# Design review: a nanobody against a GIY-YIG domain-containing protein

Target, a GIY-YIG domain-containing protein: MGGWVYIMTNKRDGVLYVGVTADIAARVTQHRSGEGAAFCRRYGLKRLVYAEPHDDIRDAIAREKAMKAWKREWKVELIEKANAEWSDLYGTLV

Starting nanobody, numbered sequentially along the chain: QWQLVESGGGLVQAGGSLRLSCTASGFSLSVYDMAWYRQTAGNEREWVAFISTGDLQPYAKSVKGRFTISRDNAKNTVYLQMNSLKPEDTAVYYCATIGVEEDSGDAYLYWGQGTPVTVSS

Structure prediction before any mutation:
Amino acid sequence: MGGWVYIMTNKRDGVLYVGVTADIAARVTQHRSGEGAAFCRRYGLKRLVYAEPHDDIRDAIAREKAMKAWKREWKVELIEKANAEWSDLYGTLV
Amino acid sequence: QWQLVESGGGLVQAGGSLRLSCTASGFSLSVYDMAWYRQTAGNEREWVAFISTGDLQPYAKSVKGRFTISRDNAKNTVYLQMNSLKPEDTAVYYCATIGVEEDSGDAYLYWGQGTPVTVSS
Repeated sequence: MGGWVYIMTNKRDGVLYVGVTADIAARVTQHRSGEGAAFCRRYGLKRLVYAEPHDDIRDAIAREKAMKAWKREWKVELIEKANAEWSDLYGTLV
Repeated sequence: QWQLVESGGGLVQAGGSLRLSCTASGFSLSVYDMAWYRQTAGNEREWVAFISTGDLQPYAKSVKGRFTISRDNAKNTVYLQMNSLKPEDTAVYYCATIGVEEDSGDAYLYWGQGTPVTVSS
């Protein structure tokens, strides 16, 4: 059973939300419609800027929890290494 | 029990180099993020370098270009190569890992005991 760790934001260098899911397309759609996490709804976090797959959802869950403890600049560097423009990756899930 | 043991510190002249080692026991470094911090007397510990499980390697601005973090998973060891050392780099150096409690999911920093580094002018 696979899983994804992902990061949502509202803008370049914006507020960051780290999440984990078995179905990234469905979960990000929830965030974009305001039906996801309350934090994402409160700050309007509708842009998917980072996603990493894991073969095992348990590894994804452990990874997500560790990344929530990261310093912000580590998360920013992770995003920019893979997605320098902070482009919304949602279109790539279709 | 988890244990992190730093070594390789010492006295070195400015412009010199040292390689610090951090050896883990009780867990595998291949699945945990690792960081180096340093501390001078009377101050809080300051982050120096980070290495993720995916080999993301950010550095603090004060050491970027001079310090390199690396890992050797076979030896369960993380290294900090410190080049072009300055007196301002004098500190006790600690390695740390981010642990996550399986039941609660709470993340925490787990620290080594530290290795002192003195850089003389």

The complex structures and the effects on binding were all computed predictions, and none was measured.

Candidate 1. Changing the binder's valine 100 to aspartate, in CDR3, was predicted to weaken binding. Val100 had rested against the target's Lys65 and Ala66, whereas the variant could not be placed reliably. Losing a nonpolar contact probably cost more than a negative charge near the lysine could repay.

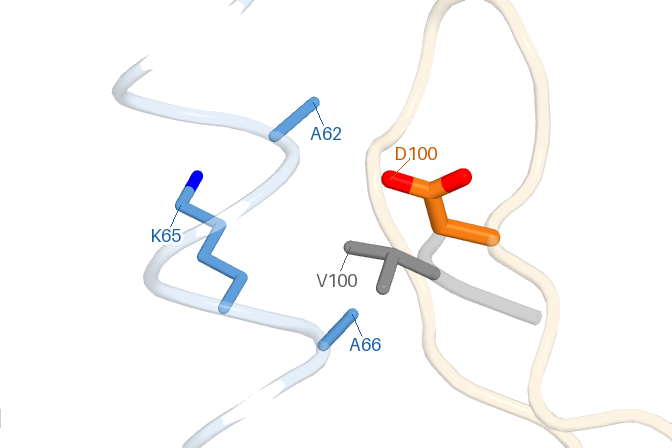
Valine 100 (gray) to aspartate (orange), overlaid on the earlier pose, with target Ala62, Lys65 and Ala66 in blue. Each close-up shows one of several predicted models, with close polar atoms joined by dashes; the discussion ignores those that don't recur across predictions.

Candidate 2. The CDR2 substitution of proline 58 to lysine was expected to give a weaker binder than the starting design. The proline ring had lain against the target's Trp74 and Glu77, and no dependable pose emerged with lysine. A long, charged chain apparently suited this spot poorly, despite the nearby glutamate.

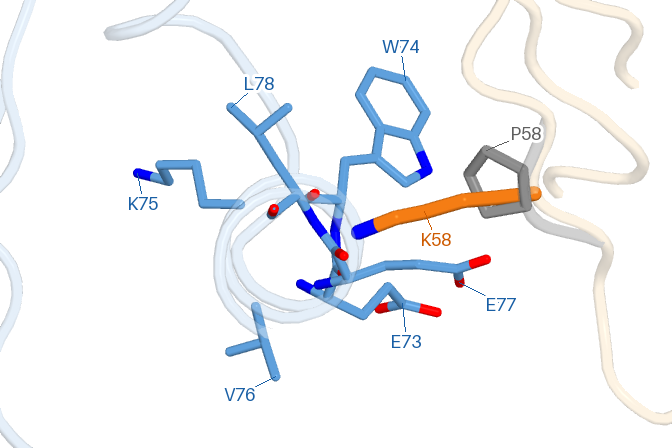
Proline 58 to lysine, overlaid on the earlier pose, with target residues Glu73 through Leu78.

Candidate 3. Leucine 56 to proline, also in CDR2, was predicted to weaken binding greatly. Leu56 had reached across the target's Trp70, Glu77 and Leu78, and the variant's placement was uncertain. Proline has less reach and restricts the backbone, either of which could have disturbed that packing.

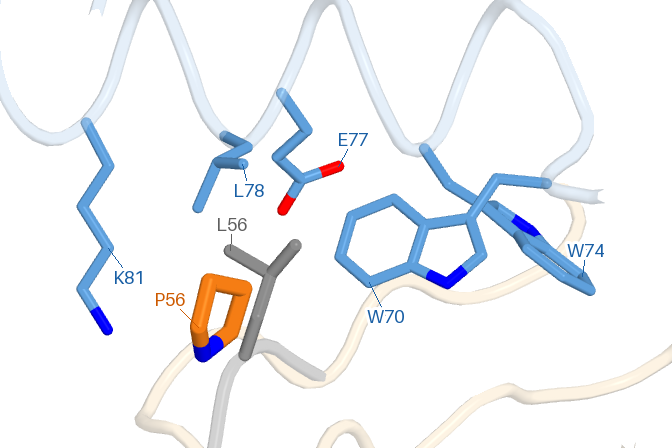
Leucine 56 to proline, overlaid on the earlier pose, with target Trp70, Trp74, Glu77, Leu78 and Lys81.

Candidate 4. With glutamine 57 to tyrosine in CDR2, the nanobody was expected to be a weaker binder. Gln57 had only grazed the target's Glu77, so its contacts did little to explain why the variant lacked a convincing pose.

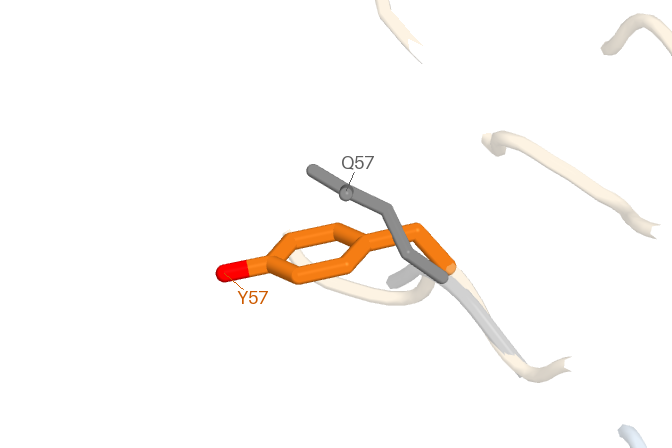
Glutamine 57 to tyrosine, overlaid on the earlier pose, with no target residue near enough to draw.

Candidate 5. Glutamine 57 to arginine and proline 58 to leucine were together predicted to weaken binding sharply. The original pair had met the target's Trp74 and Glu77, mainly through the proline, while the new pair gave no trustworthy complex. Their effects could not be separated here, and the starting design remained the running best.

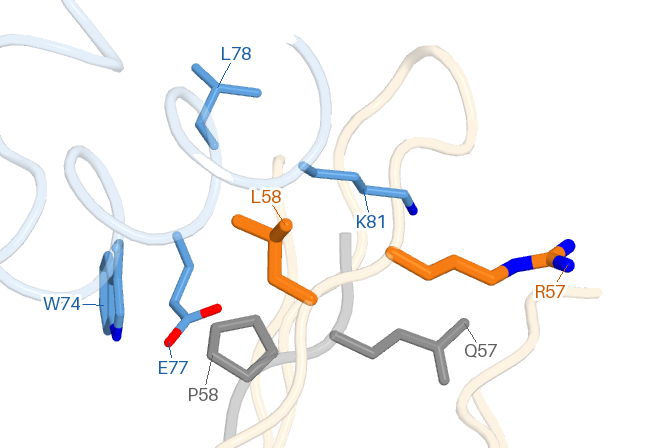
Glutamine 57 to arginine and proline 58 to leucine, with target Trp74, Glu77, Leu78 and Lys81.

Candidate 6. Proline 58 to valine was predicted to strengthen binding greatly, and this candidate became the running best. Val58 lay against the target's Trp74 and Glu77, just as proline had. Since the partners were unchanged, the gain may have come from a closer fit of the compact, branched side chain or from a less constrained backbone.

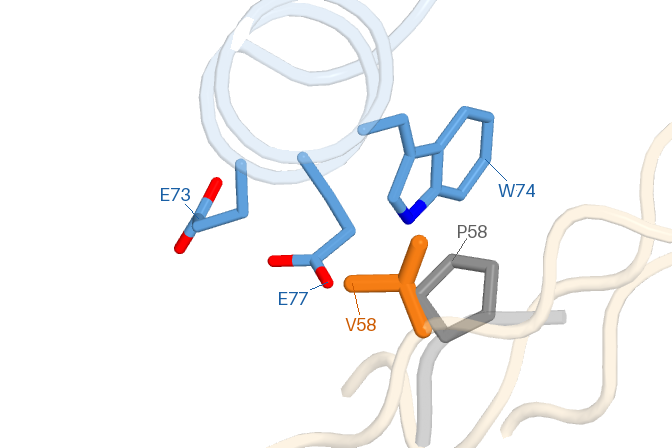
Proline 58 to valine, with target Glu73, Trp74 and Glu77.

Candidate 7. Combining glutamine 57 to arginine with glycine 99 to isoleucine, in CDR3, was expected to make a stronger binder, and both were carried forward. Arg57 merely brushed the target's Glu77, as glutamine had, and position 99 made no consistent contact before or after. The contacts did not explain the gain, and neither substitution could be credited alone.

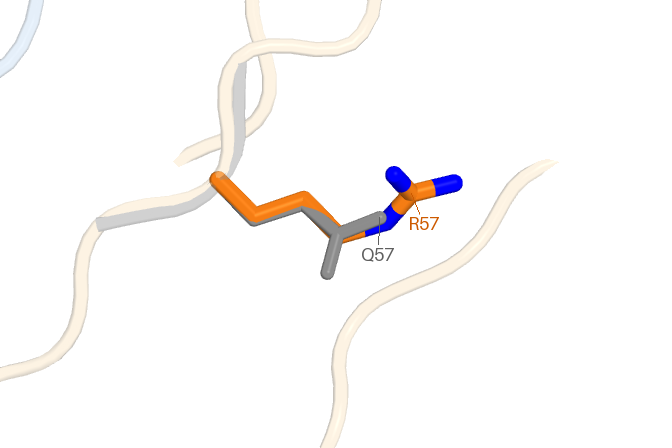
Glutamine 57 to arginine, with no target residue near enough to draw.

Candidate 8. Valine 58 to tryptophan was expected to produce a much weaker binder than the running best. Valine's packing against the target's Trp74 and Glu77 gave way to an uncertain pose. The large indole ring probably could not fit where valine had.

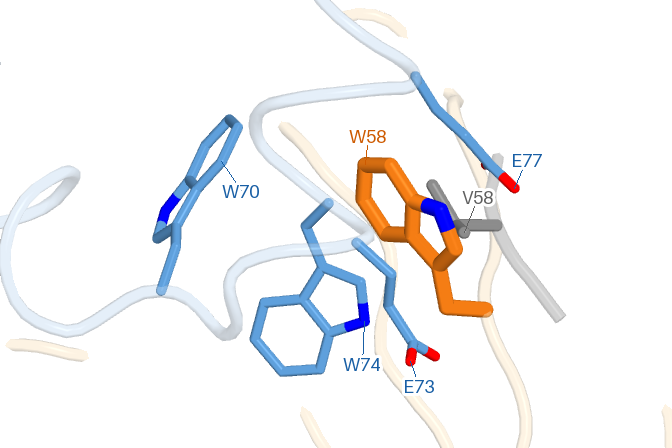
Valine 58 to tryptophan, with target Trp70, Glu73, Trp74 and Glu77.

Candidate 9. In CDR3, alanine 107 to glycine was predicted to weaken binding and was not kept. Ala107 had lightly touched the target's Lys65 and Ala69, and glycine retained only the touch on Ala69. The missing methyl group, or a more flexible loop, may have accounted for the loss.

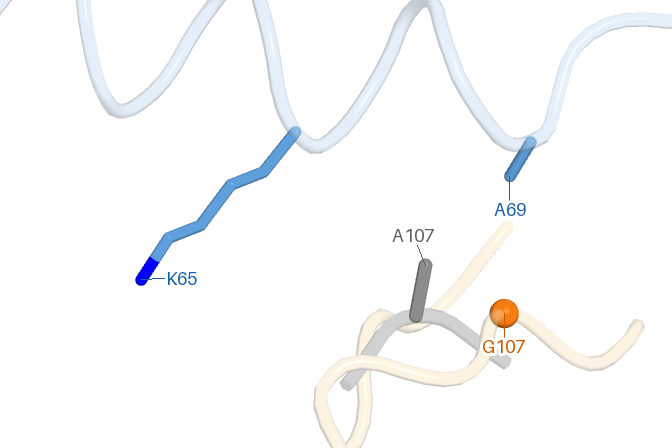
Alanine 107 to glycine, with target Lys65 and Ala69.

Candidate 10. Threonine 53 to isoleucine in CDR2, with aspartate 103 to glutamate in CDR3, left predicted binding about the same. Ile53 leaned on the target's Arg63, which threonine had scarcely reached, while neither acid at position 103 engaged the target steadily. Neither substitution was retained.

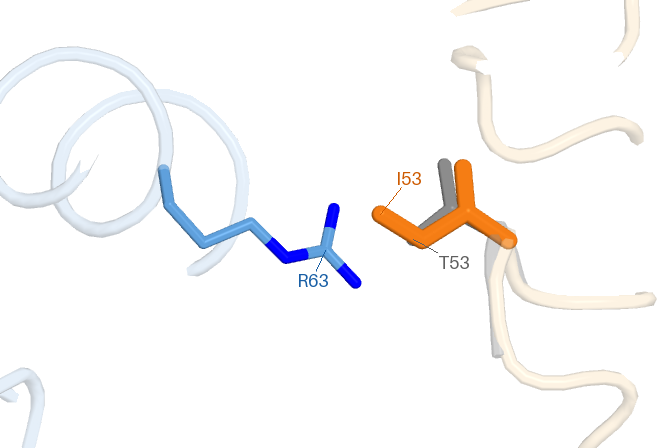
Threonine 53 to isoleucine, with target Arg63.

Candidate 11. Aspartate 103 to glutamate, paired with serine 104 to threonine, was expected to leave binding essentially unchanged. Neither CDR3 position held a lasting contact with the target in either form, which probably explained their tolerance of conservative substitutions. The running best stood.

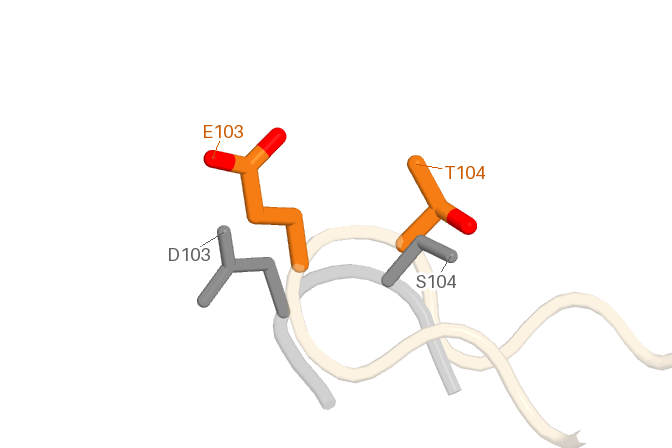
Aspartate 103 to glutamate and serine 104 to threonine, with no target residue near enough to draw.

Candidate 12. Leucine 56 to arginine was predicted to weaken binding severely. In the running best, Leu56 sat against the target's Glu77, Leu78 and Lys81. With arginine, the nanobody took a different pose and formed a salt bridge to the target's Asp23. Together with the proline result, this suggested that the original pose relied on leucine's nonpolar reach.

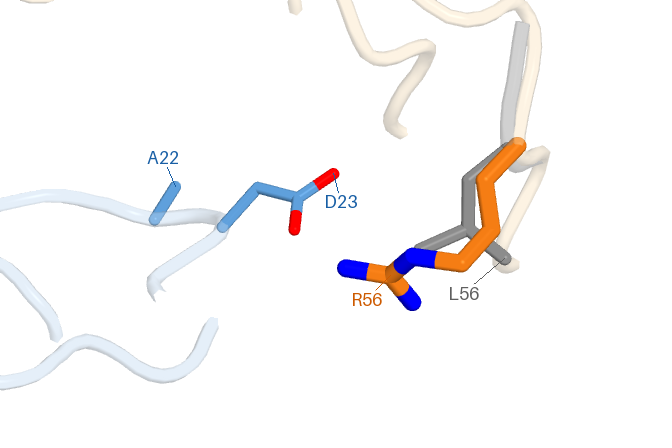
Leucine 56 to arginine, with the earlier binder overlaid on the new pose beside target Ala22 and Asp23.

Candidate 13. On its own, threonine 53 to isoleucine made no appreciable difference to predicted binding and was again left behind. As in candidate 10, a glancing contact with the target's Arg63 became fuller packing. An added contact therefore did not guarantee a better prediction.

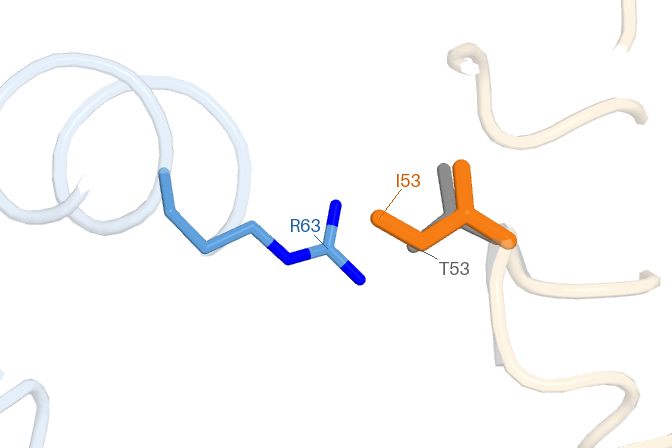
Threonine 53 to isoleucine, beside target Arg63.

Candidate 14. A far weaker binder was expected from valine 58 to leucine. Val58 had fitted against the target's Trp74 and Glu77, but the leucine variant had no reliable placement. Both residues are nonpolar, so size and branching seemed to matter. This also made Leu58 the likelier cause of the loss in candidate 5.

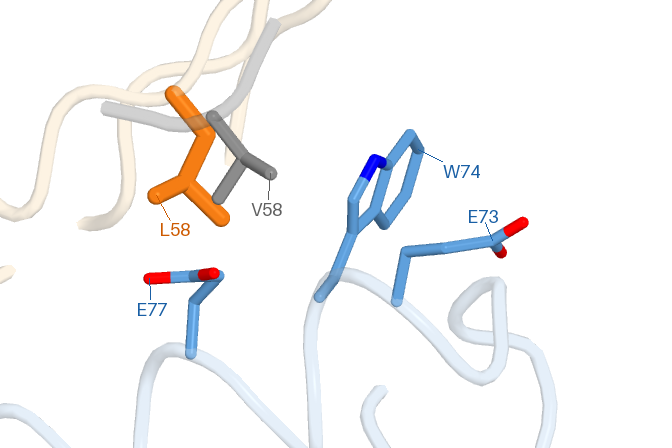
Valine 58 to leucine, with target Glu73, Trp74 and Glu77.

Candidate 15. Serine 52 to methionine, in CDR2, was predicted to weaken binding and was dropped. Methionine kept serine's contact with the target's Trp70 and added Leu78, while the binder's Ile98 picked up the target's Ala66. However, the binder's Asp33 lost both its hydrogen bond and its packing with Trp70. The longer side chain seemed to disrupt an interaction worth more than those gained.

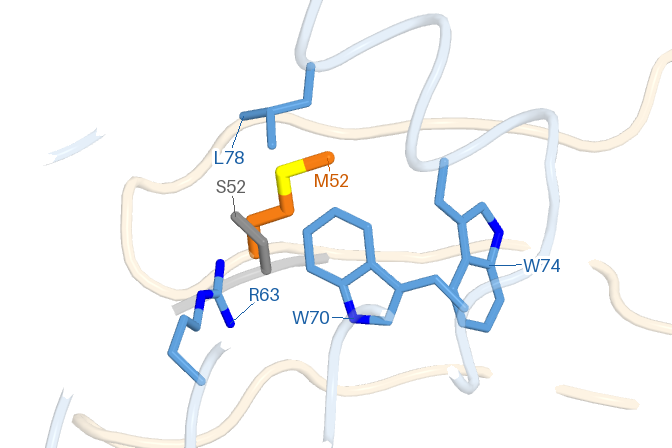
Serine 52 to methionine, with target Arg63, Trp70, Trp74 and Leu78.

Candidate 16. Glycine 105 to tryptophan, in CDR3, was predicted to strengthen binding and joined the running best. Glycine had only skimmed the target's Lys65, whereas tryptophan covered Ile61, Ala62 and Lys65. The binder's Ile98 also gained packing against the target's Ala66. The broad ring probably helped by burying nonpolar helix surface, including the hydrocarbon stem of the lysine.

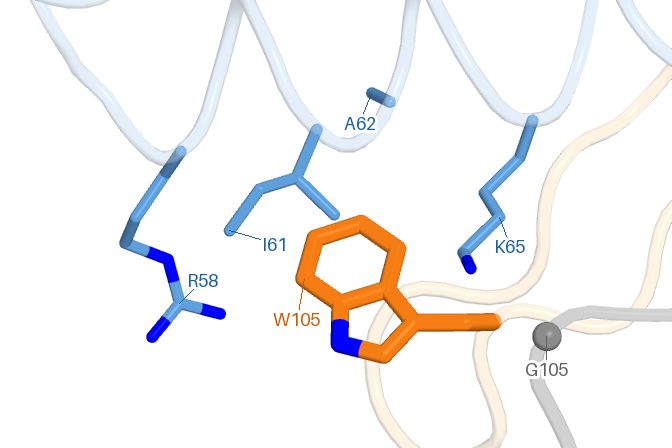
Glycine 105 to tryptophan, with target Arg58, Ile61, Ala62 and Lys65.

Candidate 17. With glutamate 101 to aspartate, the nanobody was expected to bind about as well as the running best. This CDR3 position had no persistent target contact with either side chain, so shortening the acid presumably mattered little. The substitution was not kept.

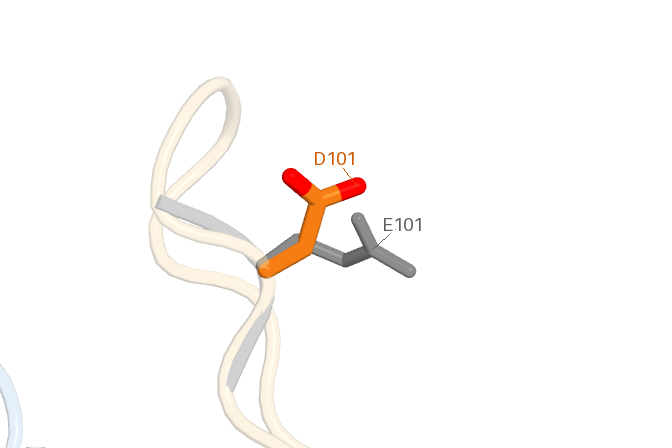
Glutamate 101 to aspartate, with no target residue near enough to draw.

The best design overall was candidate 16, which had a confidently modelled interface and was expected to be a much stronger binder than the starting nanobody. It carried glutamine 57 to arginine, proline 58 to valine, glycine 99 to isoleucine and glycine 105 to tryptophan.

Final sequence: QWQLVESGGGLVQAGGSLRLSCTASGFSLSVYDMAWYRQTAGNEREWVAFISTGDLRVYAKSVKGRFTISRDNAKNTVYLQMNSLKPEDTAVYYCATIIVEEDSWDAYLYWGQGTPVTVSS

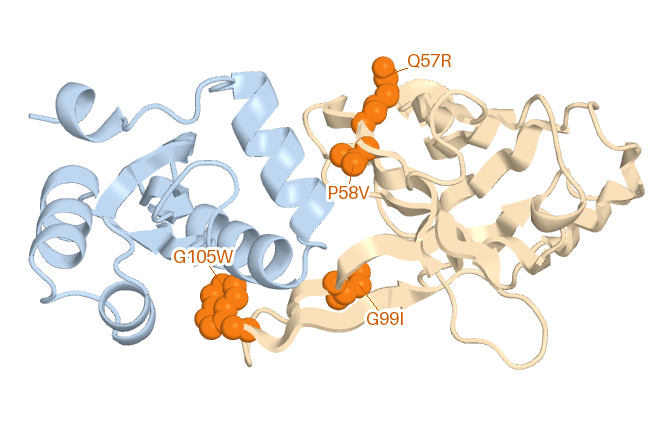
The whole final complex, with the target in pale blue, the binder in pale orange and side chains that differ from the start as orange spheres.

The predictions favored a binder that surrounded the target's Trp70 and Trp74 with mostly aromatic and compact side chains. The binder's Phe50 met both rings, Ser52 met Trp70, and Ala35 and Val58 met Trp74. Framework Trp47 covered the target's Lys71, Glu73 and Trp74, while the binder's Leu56 lay along the same helix at Glu77, Leu78 and Lys81. Of the residues tried, valine was preferred at binder position 58, leucine at 56 and the small serine at 52.

On the target helix running from Arg58 to Ala69, the predictions favored nonpolar cover from CDR3, supplied by Ile98, Val100 and Trp105, with alanine preferred to glycine at 107. Salt bridges joined the binder's Asp33 to the target's Arg63 and the binder's Glu102 to the target's Arg58, although neither acid was tested by substitution. The binder's Arg57 and Ile99 were supported only as a pair.

The predictions argued against lysine, leucine or tryptophan at binder position 58, proline or arginine at 56, tyrosine at 57, aspartate at 100, and bulk at 52 that cost Asp33 its hydrogen bond to the target's Trp70. The substitutions tried at 53, 101, 103 and 104 made little difference. Although this target surface carried many charges, the predictions favored well-fitted nonpolar side chains over charged ones at binder positions 56, 58 and 100.